Biochemist: The target is the bacterial UPF0235 protein GXO29_01150: MRLLKVKVKPNSKRSKVVEEGDTLVVWVKAPAREGRANDELLDVLADYLNVPKSSLRIVRGMRSRSKIVSVG

The starting nanobody, numbered sequentially along its chain, is: QVQLQESGGGLVQAGGSLRLSCTTSGLTSSTRSISWFRQAPGEEREFVGAIGWYTDNTDYADSVKGRFTISRDNAKNTFYLQMNSLKTEDTAVYYCAAASQPRARSVSEIDYWGQGTQVTVSS

Folding the sequences together gives this model.
Amino acid sequence: MRLLKVKVKPNSKRSKVVEEGDTLVVWVKAPAREGRANDELLDVLADYLNVPKSSLRIVRGMRSRSKIVSVG
Amino acid sequence: QVQLQESGGGLVQAGGSLRLSCTTSGLTSSTRSISWFRQAPGEEREFVGAIGWYTDNTDYADSVKGRFTISRDNAKNTFYLQMNSLKTEDTAVYYCAAASQPRARSVSEIDYWGQGTQVTVSS
Repeated sequence: MRLLKVKVKPNSKRSKVVEEGDTLVVWVKAPAREGRANDELLDVLADYLNVPKSSLRIVRGMRSRSKIVSVG
Repeated sequence: QVQLQESGGGLVQAGGSLRLSCTTSGLTSSTRSISWFRQAPGEEREFVGAIGWYTDNTDYADSVKGRFTISRDNAKNTFYLQMNSLKTEDTAVYYCAAASQPRARSVSEIDYWGQGTQVTVSS
């Protein structure tokens, strides 16, 4: 199991991931509405990390733009 | 209806180059990657490479790394396989394929297949 520090930027025109130090900054197109940004976050991270979406879980910060995501 | 249509196949001399196209229509909202596979006569389909839906990160079989490149043109709903430094061993029917997993590498992960395009590399 691996833990990732993530900062989410909703309402973007494009999906994007940038590494800033030990944090992944992830732009998603979905609005910051219950569950939508979080679901797309996992899609974008799965793509970036080349892992199944089902291996990713938001373990901290479910309602925050600053999150911890587990891989594995 | 999901449709994947390959084009650009043909006969090319060893050392040459060829670009395949995969024009897509009707892909579902669950699509997460486009892959290229190939099948030589008497062999099983083998993975060539894949491109992820969101970040355009690519993955390639070891046998083609450095020679083949996948790209996309979103305006044309088209994915490309640029094949350089072709070898006789690259002779096969090439398929594009859509999957709900990022950069799907196995036949069992593929949801939809194209019809295939023949590439023949002569010495």

Structural biologist: All the structures and binding outcomes here come from computation, and none is a measurement.

Biochemist: What does p.Asp56Glu do in the nanobody's CDR2?

Structural biologist: The design is predicted to bind more tightly and becomes the template. The mutation keeps the negative charge and adds a methylene group. Neither residue makes a lasting contact with the target, so the contacts don't explain the gain.

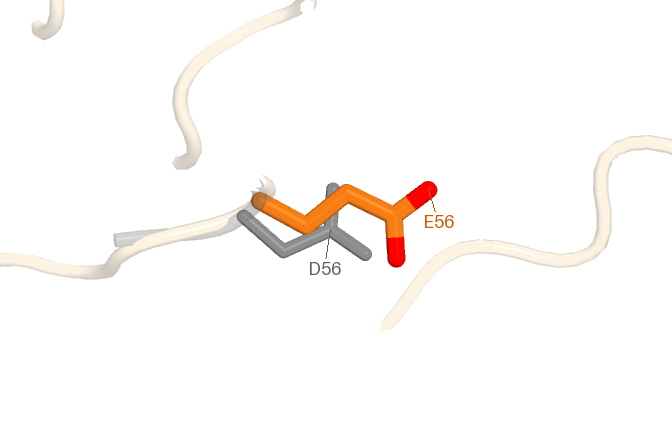
The p.Asp56Glu site, with the old side chain gray and the new one orange; no target residue, blue in other close-ups, is near enough to be drawn. In every panel, a dashed line is a polar contact in that particular model; only those that persist from model to model count as bonds in the text.

Biochemist: And p.Tyr54Phe, in the same loop?

Structural biologist: Predicted affinity is essentially unchanged, so the template keeps tyrosine. Tyr54 rests against the target's loop residue Ser15 and helical residues Asp43, Val44 and Asp47, with a backbone hydrogen bond to Asp47. Phenylalanine keeps all but the Ser15 contact, suggesting that the hydroxyl is dispensable.

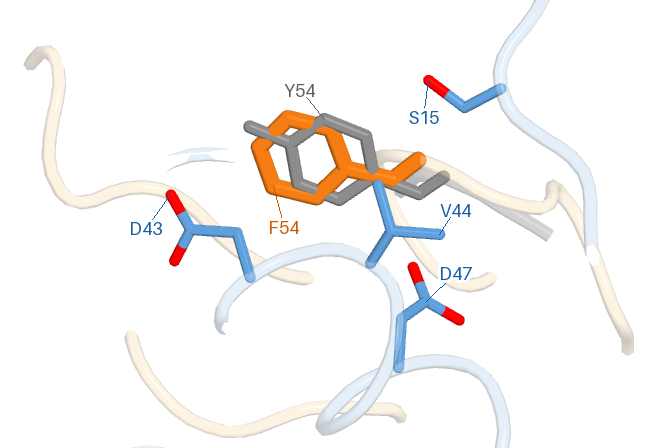
The p.Tyr54Phe mutation beside target Ser15, Asp43, Val44 and Asp47.

Biochemist: What about p.Trp53Lys/p.Tyr54Pro/p.Asp59Gly, all in CDR2?

Structural biologist: The modelled interaction gets much weaker, and the nanobody has no reliable placement. In the template, Trp53 and Tyr54 make backbone hydrogen bonds to target Asp47, while Asp59 only grazes target Asn50. Proline removes the aromatic ring and the backbone NH, a plausible problem, though the mutations can't be judged separately.

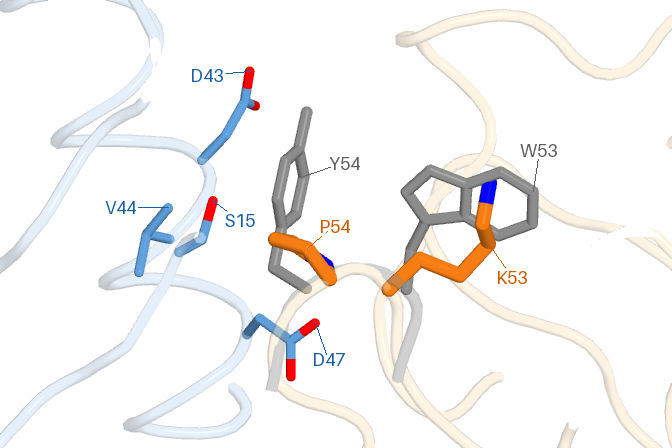
The p.Tyr54Pro/p.Trp53Lys mutations laid onto the template's pose, near target Ser15, Asp43, Val44 and Asp47.

Biochemist: How does p.Arg103His fare in CDR3?

Structural biologist: It is predicted to bind far more weakly. Arg103 forms a salt bridge with target Asp47, hydrogen-bonds to that residue's backbone and leans on target Asn50. Histidine touches and hydrogen-bonds to Asn50 but loses the Asp47 bonds, probably because it is shorter and mostly neutral. A new hydrogen bond from nanobody Asn57 to the backbone of target Tyr48 doesn't compensate.

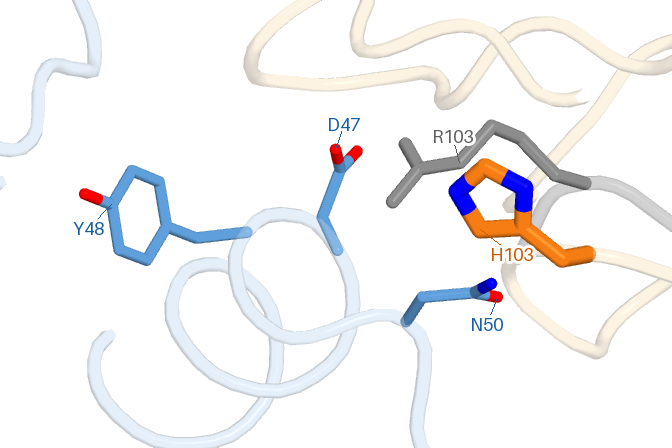
The p.Arg103His mutation with target Asp47, Tyr48 and Asn50.

Biochemist: Suppose we take p.Trp53His/p.Thr55Phe in CDR2 with p.Gln101Lys in CDR3.

Structural biologist: Predicted affinity falls sharply, leaving no trustworthy model of the complex. The template's Thr55 nestles against target Asp47 and Tyr48, hydrogen-bonding to Asp47 through backbone and side chain. Phenylalanine has no hydroxyl and may crowd that spot. But Trp53 changes too, as does Gln101, which brushes target Pro52, so the cause is unresolved.

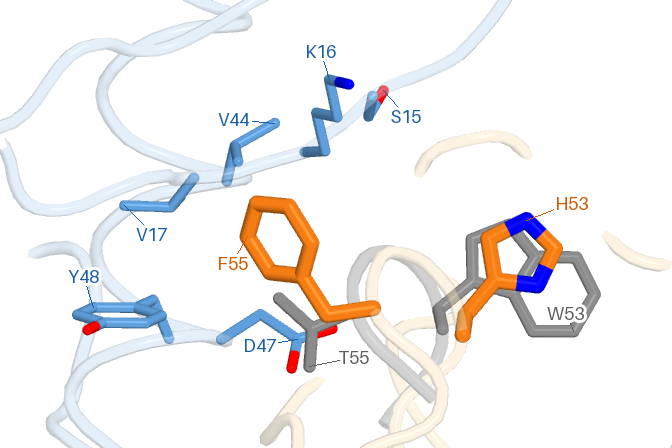
The p.Thr55Phe/p.Trp53His mutations on the template's pose, with target Ser15, Val44, Asp47 and Tyr48 among the neighbors.

Biochemist: What happens with p.Arg32His in CDR1?

Structural biologist: The modelled interaction gets weaker. Arg32 lies against target Asp43 and forms a salt bridge with it, although the target's positive Lys53 is close by. Histidine still touches Asp43 and hydrogen-bonds to it. Losing the salt bridge apparently costs more than relief from the like charge returns.

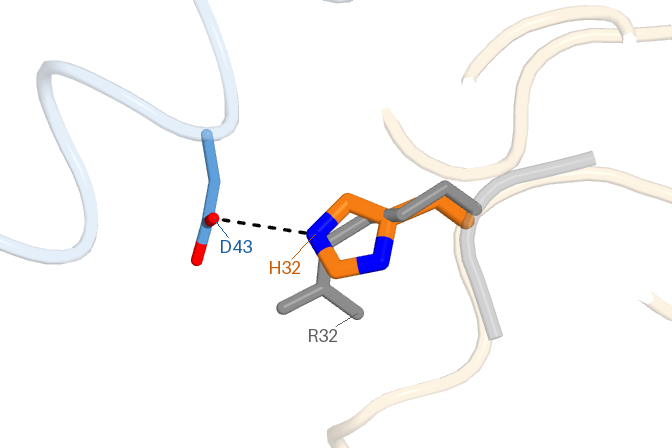
The p.Arg32His mutation next to target Asp43.

Biochemist: And the combination p.Tyr54Arg/p.Thr55Arg/p.Arg103Tyr?

Structural biologist: It is predicted to destabilize the complex severely, and no dependable pose emerges. Arginines might seem to suit an acidic helix, but here they replace the nanobody's ring over target Val44 and its hydroxyl beside target Asp47. The Arg103 salt bridge goes as well. Extra positive charge in CDR2 doesn't rescue this combination.

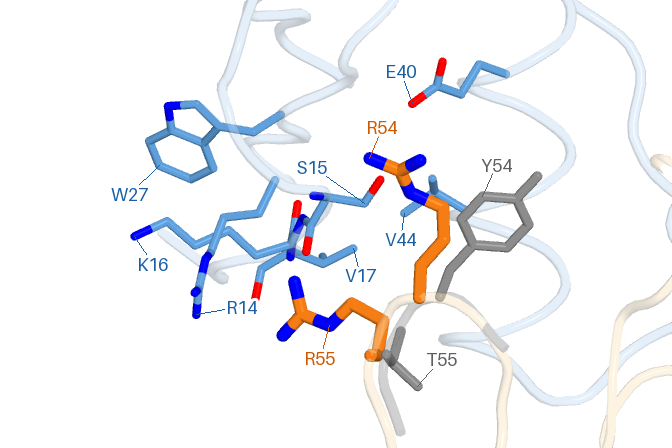
The p.Tyr54Arg/p.Thr55Arg mutations superimposed on the template's pose, near target Arg14, Ser15, Glu40 and Val44.

Biochemist: What does p.Arg103Gln do by itself?

Structural biologist: Predicted affinity falls steeply, and the nanobody's position becomes uncertain. Glutamine can donate hydrogen bonds, but it is neutral and shorter than arginine. Together with the histidine result, this suggests that pairing with target Asp47 takes charge and reach, beyond simple polarity.

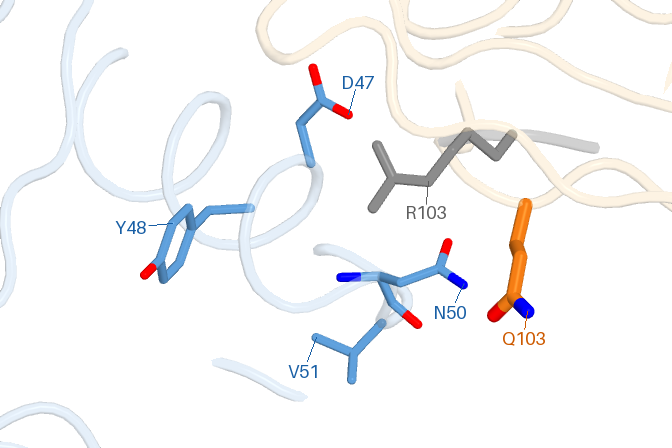
The p.Arg103Gln mutation with target Asp47, Tyr48, Asn50 and Val51.

Biochemist: How about p.Tyr54Phe together with p.Ala99Ser/p.Ile110Tyr in CDR3?

Structural biologist: This design is predicted to stabilize the complex and becomes the template, with Glu56 retained. Phe54 again keeps the helix contacts and loses target Ser15. Positions 99 and 110 have no steady contact with the target before or after, yet nanobody Arg103 gains a backbone hydrogen bond to target Asn50. Nanobody Pro102 leaves target Ala46 and Asp47, and now sits against Asn50 and Val51.

Since p.Tyr54Phe alone made little difference, the CDR3 mutations may help by repositioning their loop, but neither is tested in isolation.

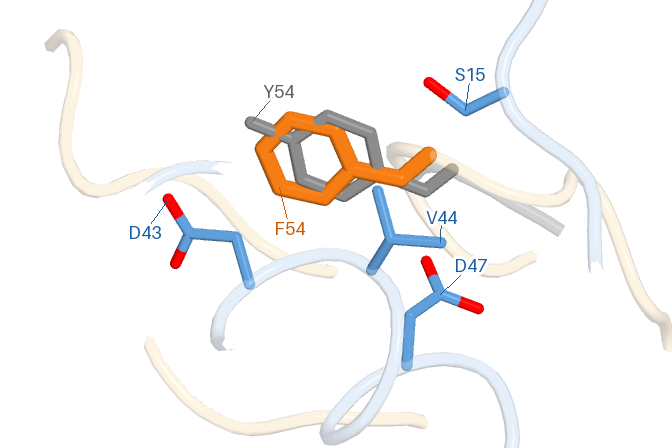
The p.Tyr54Phe mutation in this design, alongside target Ser15, Asp43, Val44 and Asp47.

Biochemist: On that template, what comes of p.Arg32Asn/p.Glu56Tyr/p.Arg103Tyr?

Structural biologist: It is predicted to bind much more weakly, without a credible binding geometry. Neutral residues replace the arginines that pair with target Asp43 and Asp47. Each position has already proved sensitive alone, so the lost salt bridges are a likelier cause than the change at Glu56, which has no stable target contact.

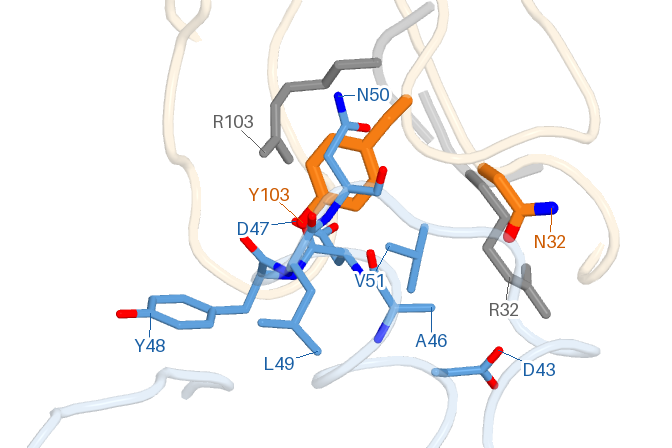
The p.Arg103Tyr/p.Arg32Asn mutations placed on the template's pose, with target Asp43, Ala46, Asp47 and Asn50.

Biochemist: And p.Thr55Asp/p.Asp59Tyr/p.Arg103Asn?

Structural biologist: The modelled interaction gets far weaker, and the docking is unreliable. In the template's arrangement, aspartate at 55 would put a negative charge beside target Asp47, just as the positive Arg103 is removed. That could turn attraction into repulsion. Asp59 has only a glancing contact with target Asn50, and the tyrosine's share is unknown.

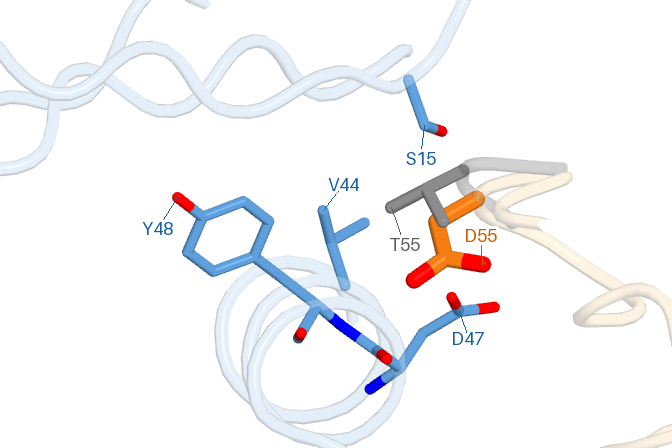
The p.Thr55Asp mutation overlaid on the template's pose, near target Ser15, Val44, Asp47 and Tyr48.

Biochemist: What about p.Arg32Gly/p.Pro102Ala/p.Arg103Tyr, spanning CDR1 and CDR3?

Structural biologist: Predicted affinity falls a long way, and the model settles on no convincing pose. Neither glycine nor tyrosine can maintain the salt bridges to target Asp43 and Asp47. Alanine may also loosen the loop where Pro102 meets target Asn50 and Val51, but the arginine losses mask any such effect.

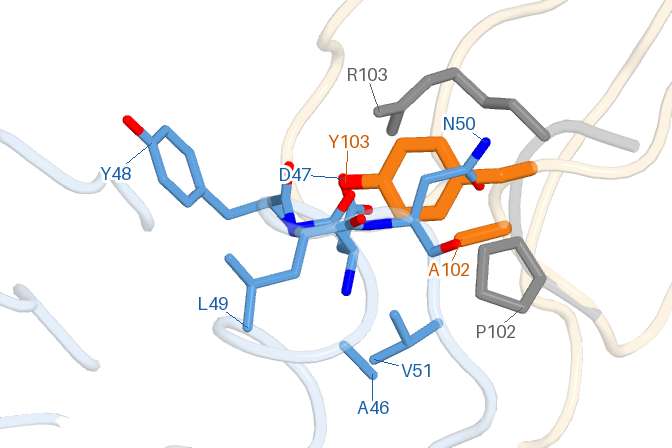
The p.Arg103Tyr/p.Pro102Ala mutations on the template's pose, beside target Ala46, Asp47, Asn50 and Val51.

Biochemist: What is the prediction for p.Phe54Ala/p.Glu56Lys/p.Pro102Ala?

Structural biologist: The design is predicted to destabilize the complex greatly, with no well-defined placement even though both interface arginines remain. Alanines replace the Phe54 ring over target Asp43, Val44 and Asp47, and the Pro102 ring against target Asn50 and Val51. The charge at 56 also reverses. Whichever matters most, the arginines alone appear insufficient.

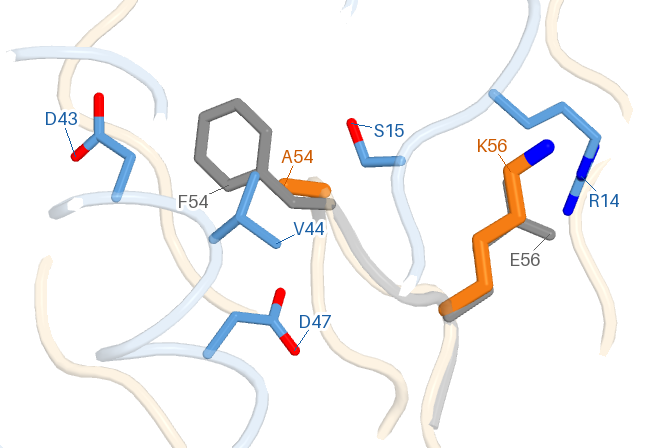
The p.Phe54Ala/p.Glu56Lys mutations laid onto the template's pose, near target Arg14, Ser15, Asp43, Val44 and Asp47.

Biochemist: And a single charge reversal, p.Arg32Asp?

Structural biologist: The nanobody is predicted to bind far more weakly, and its pose is in doubt. Aspartate might in principle attract target Lys53, but it gives up the salt bridge to target Asp43 and would confront that residue with a like charge. Asp43 seems to be the partner that matters, which fits the milder loss with histidine.

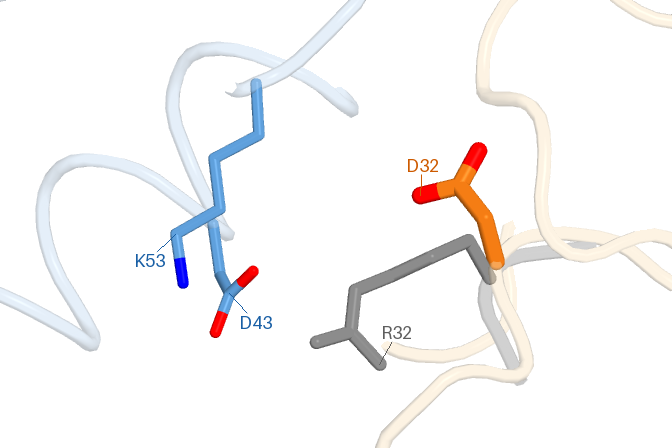
The p.Arg32Asp mutation set on the template's pose, with target Asp43 and Lys53.

Biochemist: How does p.Asn57Tyr/p.Gln101Arg/p.Arg103Met turn out?

Structural biologist: The modelled interaction gets much weaker, and no arrangement can be trusted. The template's Asn57 and Gln101 only skim target Tyr48 and Pro52, respectively. Methionine keeps much of Arg103's length but has no charge to offer target Asp47. That is the likeliest problem, and an arginine at 101 doesn't make up for it here.

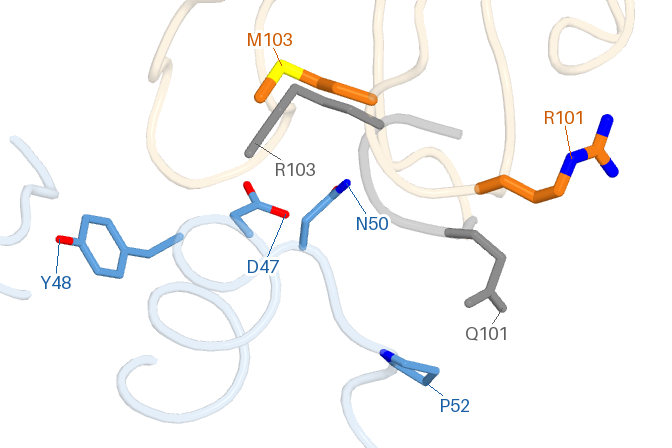
The p.Arg103Met/p.Gln101Arg mutations with target Asp47, Tyr48, Asn50 and Pro52.

Biochemist: What follows from p.Phe54Leu/p.Glu56Pro/p.Arg103Leu?

Structural biologist: Predicted affinity falls heavily, with the binding mode left unresolved. Leucine at 103 cannot form the salt bridge to target Asp47. At 54 it stays hydrophobic but lacks the flat ring that covers the target helix, while proline at 56 could distort CDR2. This design can't tell us whether Leu54 alone is tolerated.

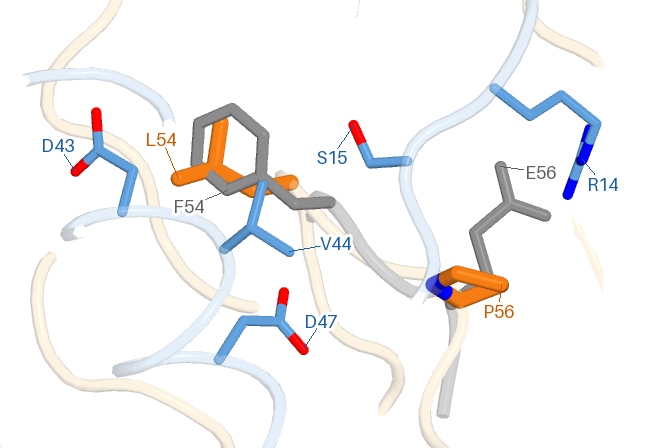
The p.Phe54Leu/p.Glu56Pro mutations on the template's pose, near target Arg14, Ser15, Asp43, Val44 and Asp47.

Biochemist: And p.Gly52Ser/p.Phe54Tyr/p.Arg103Asn?

Structural biologist: It is predicted to destabilize the complex substantially, again without a reliable pose. Tyrosine at 54 was accommodated earlier, so it is an unlikely cause. Suspicion falls mainly on the short, neutral asparagine replacing Arg103 opposite target Asp47. Serine could also add unwelcome bulk where Gly52 lightly touches that same aspartate.

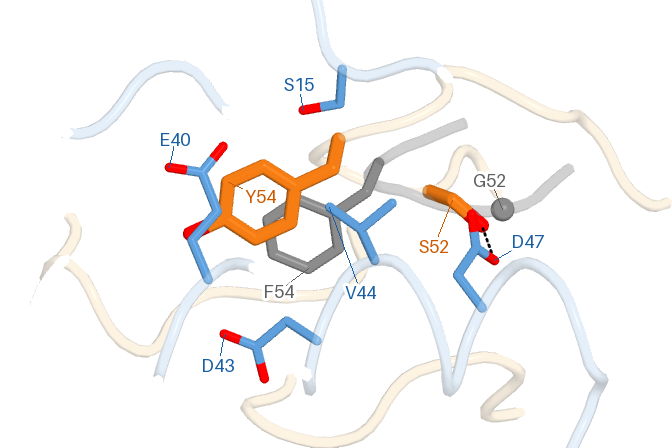
The p.Phe54Tyr/p.Gly52Ser mutations with target Ser15, Glu40, Asp43, Val44 and Asp47.

Biochemist: What about p.Phe54Thr/p.Glu56Trp/p.Arg103Ser?

Structural biologist: The design is predicted to bind much more weakly, and where it sits is unclear. Threonine offers less surface than Phe54 to the helix around target Val44, and serine has neither Arg103's reach nor its charge. Both plausibly contribute, while the effect of tryptophan at 56 can't be separated out.

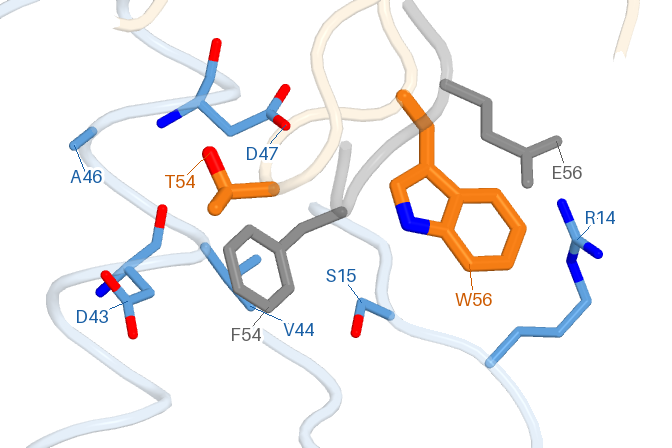
The p.Phe54Thr/p.Glu56Trp mutations superimposed on the template's pose, near target Ser15, Asp43, Val44 and Asp47.

Biochemist: Which design is best overall?

Structural biologist: The template carrying p.Tyr54Phe/p.Asp56Glu/p.Ala99Ser/p.Ile110Tyr. It is predicted to bind far more tightly than the starting nanobody, and its interface is modelled with confidence.

Its sequence is: QVQLQESGGGLVQAGGSLRLSCTTSGLTSSTRSISWFRQAPGEEREFVGAIGWFTENTDYADSVKGRFTISRDNAKNTFYLQMNSLKTEDTAVYYCAASSQPRARSVSEYDYWGQGTQVTVSS

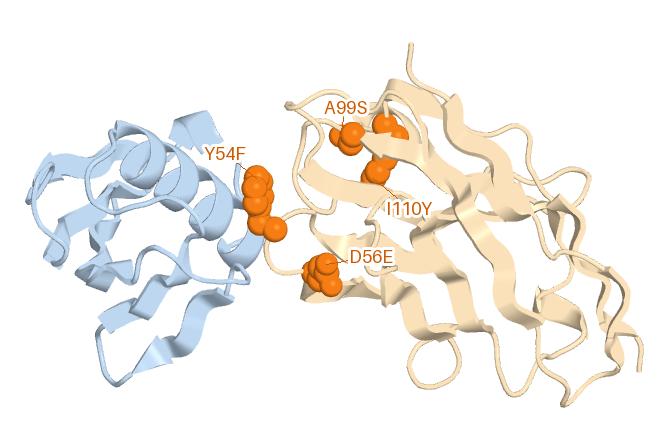
The whole final complex, with the target pale blue, the nanobody pale orange and the side chains that differ from the start as orange spheres.

Biochemist: So what does this target want from a binder?

Structural biologist: The predictions favor a binder built around the target's helical Asp43 and Asp47 and the following loop at Asn50. Nanobody Arg103 looks especially important, forming a salt bridge with Asp47 while also holding Asn50, and every design replacing it loses heavily in predicted affinity. Arg32 supplies the positive charge for Asp43, despite nearby target Lys53.

In CDR2, they favor an aromatic ring at 54, phenylalanine or tyrosine, over target Val44, and backbone hydrogen bonds from residues 53 to 55 to target Asp47. The small, hydroxyl-bearing Thr55 and the compact Pro102 also seem worth keeping, although they are only ever changed alongside other residues.

They argue against neutral replacements for either arginine and against an acid at 32. More tentatively, avoid losing the ring at 54 or putting bulk or negative charge at 55. The predicted gains come with that core preserved and with changes outside the direct contacts: Glu56, and Ser99 with Tyr110 in the company of Phe54.